Designing a minibinder against a NADAR family protein

The binder covers a patch of the target where a strand and its neighbouring loops lie beside a helix. This surface offers hydrophobic side chains, lysines and exposed backbone groups. The binder, 69 residues long, meets it with two helices.

Target sequence: MQNAKVIDFFDGEWKYLSNFYGGPIIYNCLKYGTVEAAFQAQKTLLKNVQFEFTLMTAPQAKRAGRKVLLRRDWNEVKDKIMEDLVRLKFQIPKYREVLLSTGDAELVEGNWWKDTYWGVCAGIGHNKLGKILMKIRSELRRS

Starting binder: DDDDDDDDEDEEALQRLADNFKMFLNLLKSGSGSSSKDVIDLLIAMYKRSEGNPRFDAARREFRDLIRQ

Folding the sequences together gives this model.
């Protein structure tokens, strides 16, 4: 059934693996449209700024997130926050089914915008989002 | 990256505003958990963002009634 398959771009039938698609996400009492919007909002602890992200699409949130004055502990918490948000998304049955349908395939967030922390660009990157997705896929199988 | 000018996405944002407004009005009524200052500050932000939109007339009235008490 499964061979050593790789899903290396989250588009087409796999677009719901991308943080830009799927939602809504309720996190700390605010409803966001996507994981991307929720994630960018967490760069600050200011509730009024977080609220602005609830009104944004994922592209808008990515752009706005570049301008956010980062909380002092951002580098210490960002991975856990991403994992928590992605876990919330994939508890939704529609998205859970997509993630489980990837079988044992390696999941790689391929991109051309040079994100080598969360994904892979031109064969280079830590692929932290792909690793989070594979971790959650394993968790969902056990539940 | 700002290429989404779809009116359906604007409607989704307004629906999220309505959902957040309703959730925070319920938090204010219940007095639960958190400091009411944060809840009231966010309700003021939602009130301001909804101004001029009749869709939110009932929510804005409910907020005014709650803070008057």
């Amino acid at each position: 059934m499964q061979n050593a398959k790789v899903i290396d771009f989250f588009d087409g039938e796999w677009k719901y693996l991308s943080n830009f698609y799927g939602g809504p996400i309720i996190y700390n009492c605010l409803k966001y449209g996507t994981v991307e919007a929720a994630f960018q909002a967490q760069k600050t602890l200011l509730k009024n700024v977080q609220f602005e992200f609830t009104l944004m699409t994922a592209p808008q949130a990515k752009r706005a997130g570049r301008k956010v004055l980062l909380r002092r502990d951002w580098n210490e918490v960002k991975d856990k926050i991403m994992e928590d948000l992605v876990r919330l998304k994939f508890q939704i049955p529609k998205y859970r089914e997509v993630l489980l349908s990837t079988g044992d395939a390696e999941l790689v967030e391929g991109n051309w915008w040079k994100d080598t922390y969360w994904g892979v660009c031109a064969g280079i990157g830590h692929n932290k989002l792909g690793k989070i997705l594979m971790k959650i896929r394993s968790e969902l199988r056990r539940s | 990256d700002d290429d989404d000018d779809d009116d359906d996405e604007d409607e989704e944002a307004l629906q999220r505003l309505a959902d957040n407004f309703k959730m925070f009005l319920n938090l204010l009524k219940s007095g639960s958990g958190s400091s009411s200052k944060d809840v009231i500050d966010l309700l003021i932000a939602m009130y301001k963002r909804s101004e001029g939109n009749p869709r939110f007339d009932a929510a804005r009235r409910e907020f005014r009634d709650l803070i008057r008490q």

All structures and binding effects described here are computed, not measured. Each round makes one or two replacements in the current lead, the best design so far, and compares the result with it. The starting binder is the first lead.

Problem: Binder Asn20 lies in the first helix. What does N20G do?

Solution: Predicted affinity is much lower. Asn20 rests against target Lys31 and hydrogen bonds to its backbone, whereas the glycine variant has no reliable pose. Glycine removes that side chain and tends to loosen helices, and either effect could matter.

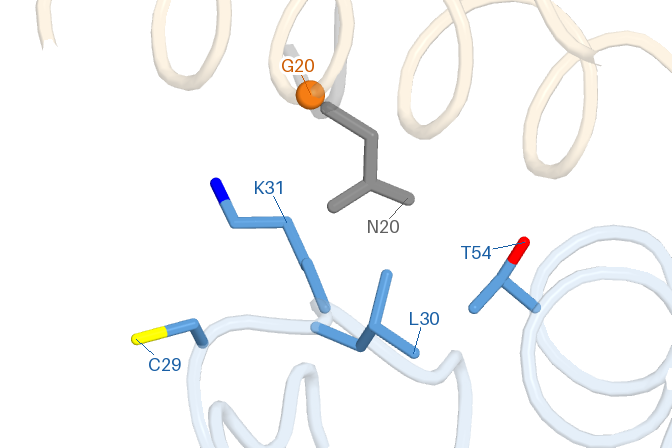
N20G laid onto the earlier pose near target Lys31, with the old side chain gray, the new one orange and target residues blue. Here and below, any dashes link polar atoms that lie close in one sampled model; the text goes by what most predictions agree on, which may be fewer bonds.

Problem: What happens when R16Y, in the binder's first helix, is paired with A45Q, in its second?

Solution: Predicted affinity falls sharply, and the binder cannot be placed with confidence. Arg16 had lain along target Lys31, Tyr32 and Gly33 and hydrogen bonded to the Thr54 backbone, while Ala45 touched target Phe51. This round cannot divide the blame between them.

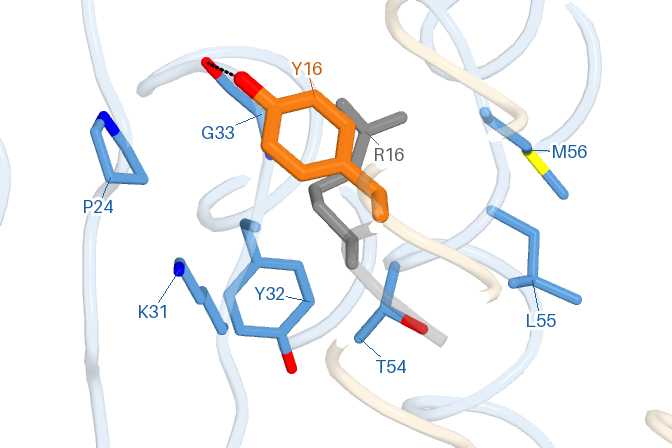
R16Y beside target Lys31, Tyr32, Gly33 and Thr54.

Problem: Binder Glu9 sits in the loop before the first helix. How does E9L fare?

Solution: Predicted affinity is higher, and this becomes the current lead. The glutamate had no steady contact, but leucine settles against target Leu55. Covering one hydrophobic side chain with another probably explains the gain.

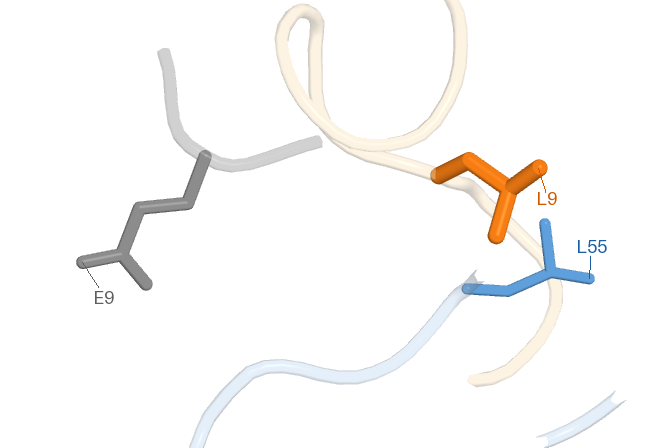
E9L near target Leu55, with the old binder laid onto the new pose.

Problem: What comes of combining D10E, in the same loop, with A45V?

Solution: The pair gives lower predicted affinity. Asp10 grazed target Thr57, while Glu10 holds no steady contact. Val45 touches target Phe51 as alanine did. Binder Arg49 gains a salt bridge to target Glu52, but binder Leu17 loses target Leu55. Neither replacement can be singled out.

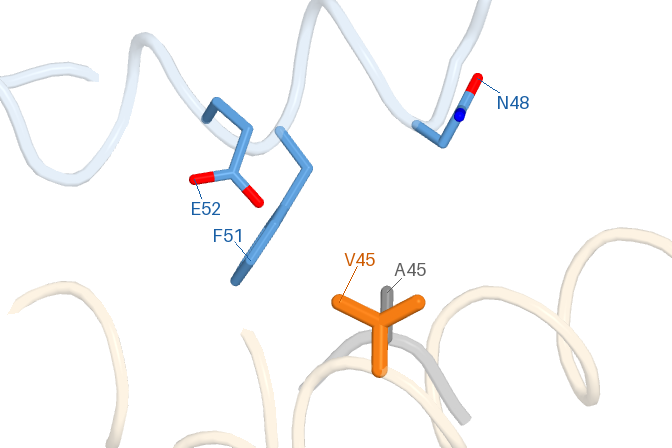
A45V beside target Asn48, Phe51 and Glu52.

Problem: D19E lengthens an acidic side chain in the binder's first helix. What is the effect?

Solution: Predicted affinity is far lower. Both aspartate and glutamate lie against target Lys31 and form a salt bridge with it. Binder Arg16 does lose a hydrogen bond that the lead makes to the target Met56 backbone. The longer side chain may shift the fit, but the contacts hardly explain so large a drop.

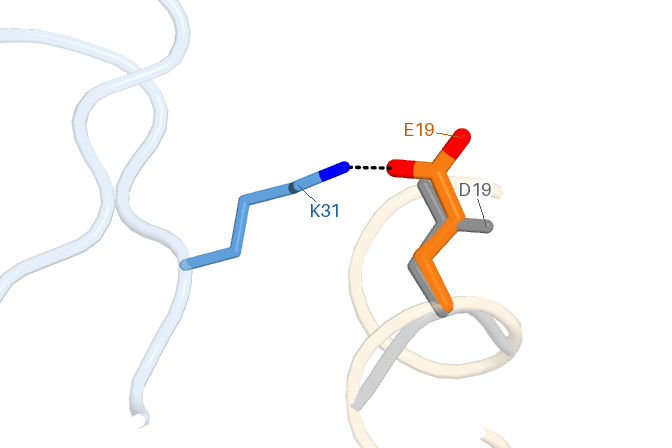
D19E beside target Lys31.

Problem: What does A45G do in the binder's second helix?

Solution: It lowers predicted affinity. Alanine's methyl group rests on target Phe51, which glycine only brushes, and binder Arg16 again loses its bond to target Met56. The methyl probably supplies both packing and helix stability.

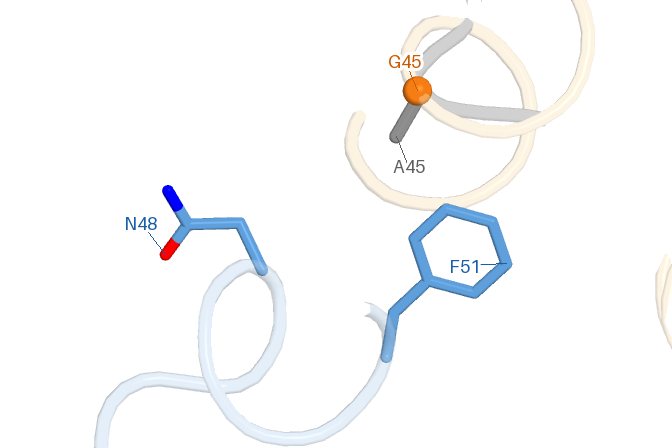
A45G beside target Asn48 and Phe51.

Problem: How does the binder respond to R16Y alone?

Solution: Predicted affinity is much lower, with no trustworthy pose. In the lead, Arg16 runs along target Lys31, Tyr32 and Gly33 and hydrogen bonds to the backbone at Thr54 and Met56. A rigid tyrosine probably cannot copy arginine's reach and multiple donors. This replacement could therefore account for the earlier paired result, leaving A45Q unjudged.

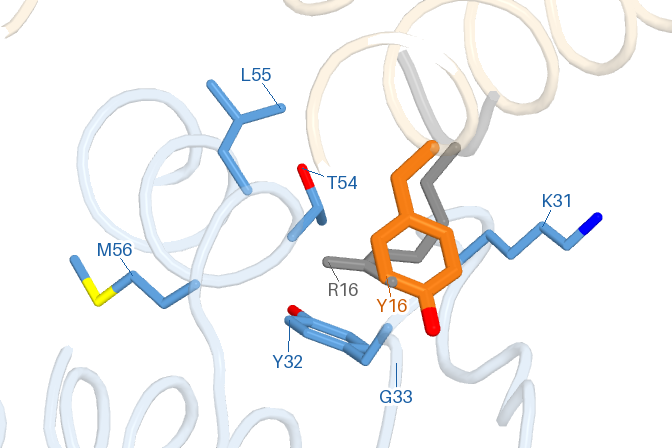
R16Y with target Lys31, Tyr32, Gly33, Thr54 and Met56.

Problem: What follows from A45D and M46W, neighbours in the binder's second helix?

Solution: Together they give far lower predicted affinity. Ala45 and Met46 both lean on target Phe51, and the variant has no dependable pose. A charge beside the ring or the bulk of tryptophan could be responsible, but the two are not separated.

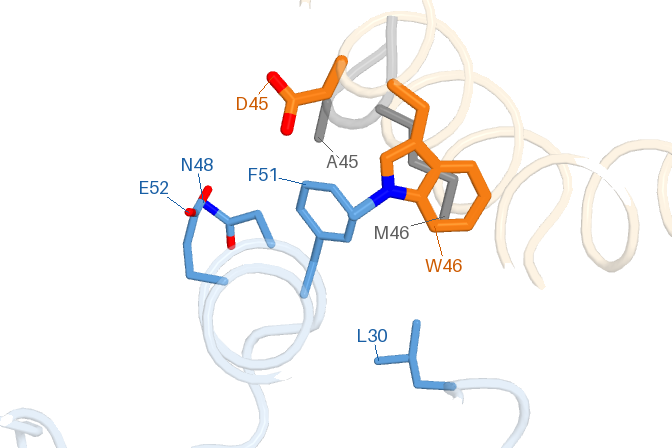
A45D and M46W near target Leu30, Asn48, Phe51 and Glu52.

Problem: What does L9V do in the binder's opening loop?

Solution: Predicted affinity is lower. Leucine reaches target Leu55, while valine makes no steady contact, and a salt bridge gained between binder Arg49 and target Glu52 does not compensate. Taken with the original glutamate, this suggests that the position needs length as well as hydrophobic character.

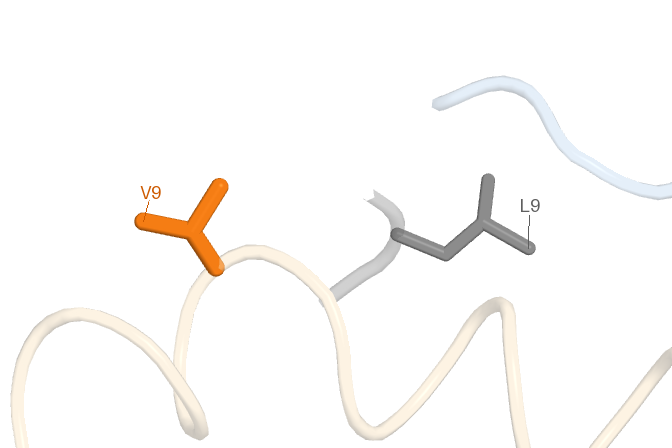
L9V, with the old binder laid onto the new pose and no target residue close enough to draw.

Problem: Binder Leu42 lies in the second helix. What is the effect of L42H?

Solution: Predicted affinity drops steeply. Leucine fits against target Lys47 and Asn48, whereas the histidine variant cannot be placed reliably. A polar ring may suit this spot poorly, since the stem of a lysine is hydrocarbon.

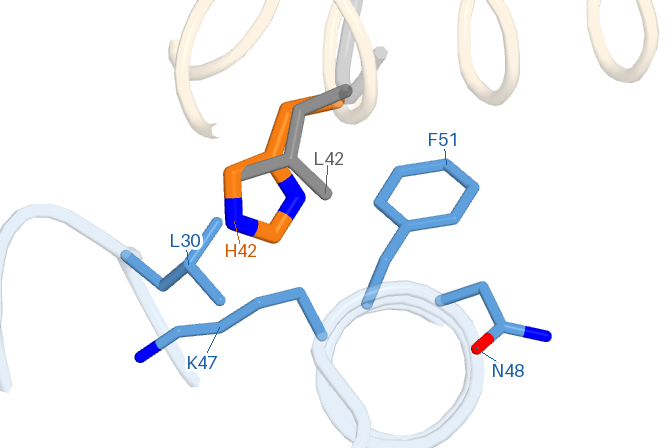
L42H among target Leu30, Lys47, Asn48 and Phe51.

Problem: How does L42I, which moves the side chain's branch point, compare?

Solution: Predicted affinity is lower. Isoleucine keeps target Lys47 and trades Asn48 for Phe51. Elsewhere, binder Ala13 loses target Leu55 and binder Arg16 loses its bond to target Met56. Branching next to the backbone may change how the whole binder sits.

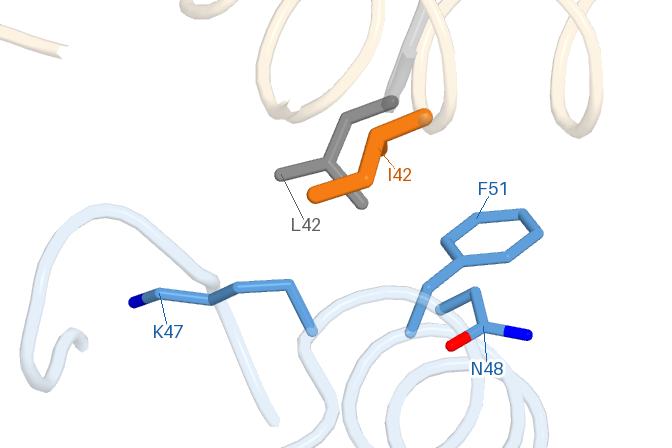
L42I beside target Lys47, Asn48 and Phe51.

Problem: And what of L42Q, which puts an amide there?

Solution: The result is much lower predicted affinity. Glutamine still touches target Lys47 and hydrogen bonds to its backbone, but lacks leucine's contact with Asn48. The new bond apparently does not repay the cost of bringing a polar group out of water.

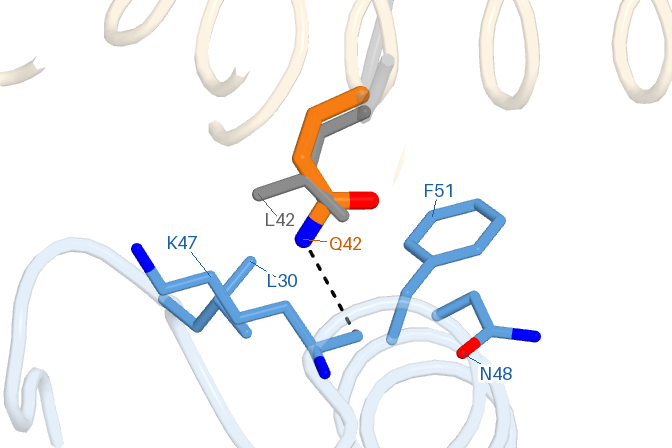
L42Q among target Leu30, Lys47, Asn48 and Phe51.

Problem: What happens when D19Q removes a charge from the binder's first helix?

Solution: Predicted affinity is far lower, and no convincing pose remains. Glutamine cannot form the salt bridge that Asp19 makes with target Lys31. Yet glutamate kept that bridge and also fared badly, so charge cannot be the whole story. Aspartate's short length probably matters.

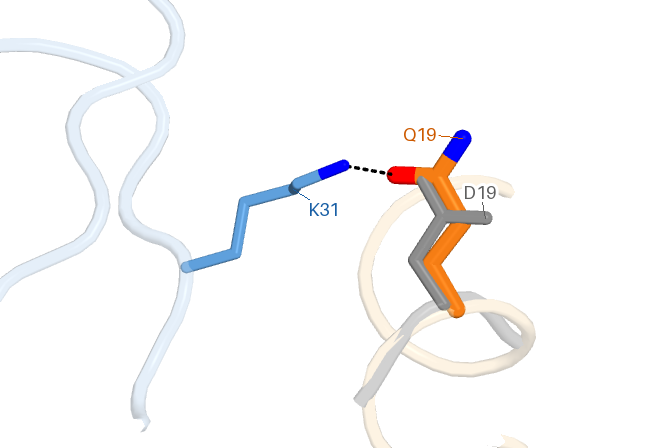
D19Q beside target Lys31.

Problem: Binder Ser34 sits in the loop between the helices. What does S34M do?

Solution: It gives higher predicted affinity and joins Leu9 in the current lead. Serine had no steady contact, while methionine reaches target Cys29. Its long, flexible, nonpolar side chain plausibly extends the packed surface.

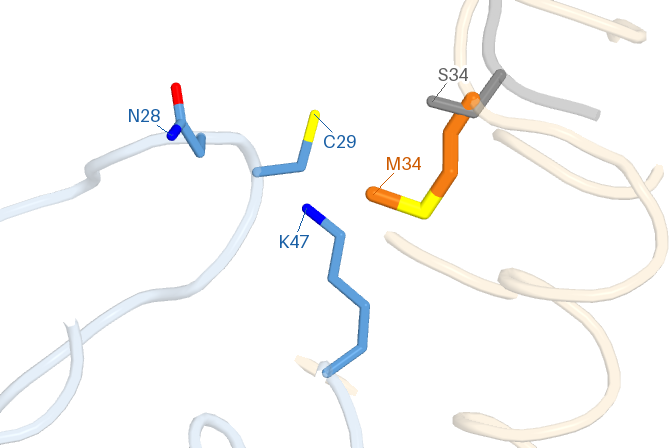
S34M near target Asn28, Cys29 and Lys47.

Problem: How does an aromatic ring fare in the binder's second helix, with L42F?

Solution: Predicted affinity is lower. In this lead Leu42 touches target Lys47. Phenylalanine adds target Leu30 and Phe51, and binder Asp38 also meets target Lys47. These added contacts do not explain the loss, though the ring may fit awkwardly.

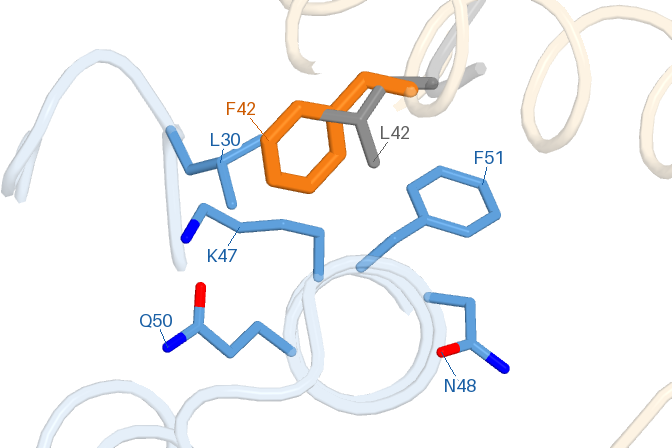
L42F among target Leu30, Lys47 and Phe51.

Problem: What comes of L27M, in the binder's first helix, together with E51R, in a loop after the second?

Solution: Predicted affinity is higher, and both are carried into the current lead. Met27 touches target Cys29 as leucine did, and binder Met34 now also reaches target Lys47. Neither Glu51 nor Arg51 contacts the target steadily. Adjusted packing or the change in charge might help, but neither replacement can claim the credit.

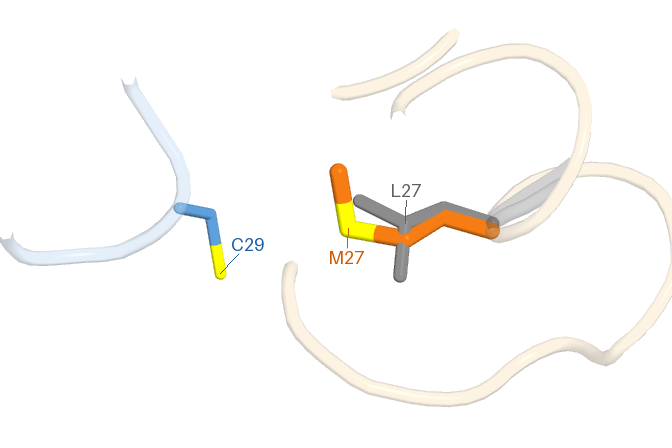
L27M beside target Cys29.

Problem: What does L42F do with binder Met27 and Arg51 in place?

Solution: Predicted affinity is again lower. The ring keeps leucine's contact with target Lys47 and adds Leu30 and Phe51, but binder Leu17 loses target Leu55 and binder Met34 loses target Lys47. Its bulk may disturb the packing around it.

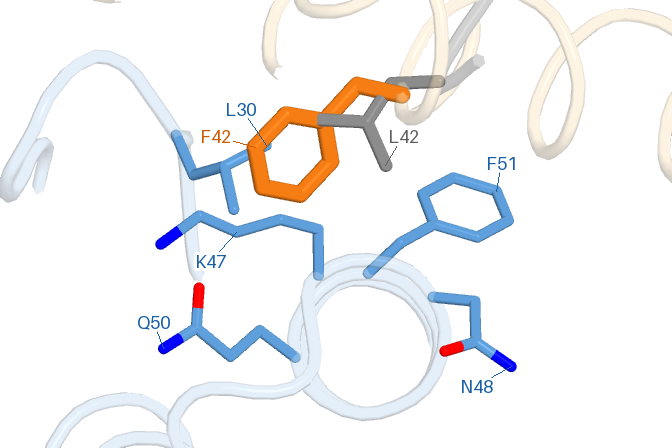
L42F with target Leu30, Lys47, Asn48 and Phe51.

The best design overall carries E9L, L27M, S34M and E51R. Its predicted affinity is much higher than that of the starting binder, and its interface is modelled with confidence.

Final binder: DDDDDDDDLDEEALQRLADNFKMFLNMLKSGSGMSSKDVIDLLIAMYKRSRGNPRFDAARREFRDLIRQ

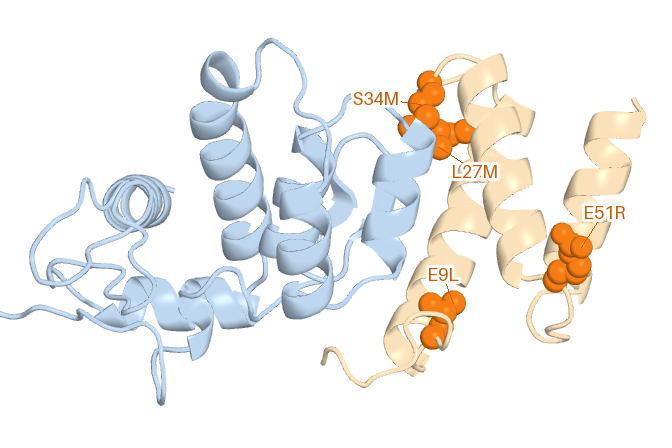
The final complex, with the target pale blue, the binder pale orange and side chains that differ from the start as orange spheres.

Around target Lys31, the predictions favor a precise polar arrangement: binder Arg16 reaching the backbone near target Thr54, Asp19 forming a short salt bridge, and Asn20 bonding to the Lys31 backbone. Every replacement tried at these positions sharply reduces predicted affinity, even glutamate for aspartate.

Along the target's helix, they favor well-fitted nonpolar side chains. Binder position 42 prefers leucine against target Lys47, with isoleucine and phenylalanine poorer and histidine and glutamine much poorer. Position 45 prefers alanine to glycine against target Phe51, while larger residues there are tried only in pairs. Binder Leu17, Met46 and Arg49 also cover that ring in the final model.

At the edges, the predictions favor hydrophobic side chains long enough to reach: Leu9 to target Leu55, and Met34 to target Cys29, which binder Phe24 and Met27 also touch. They argue against glycine at the helical contacts tested, polar groups at position 42, and assuming that an extra contact means a better fit.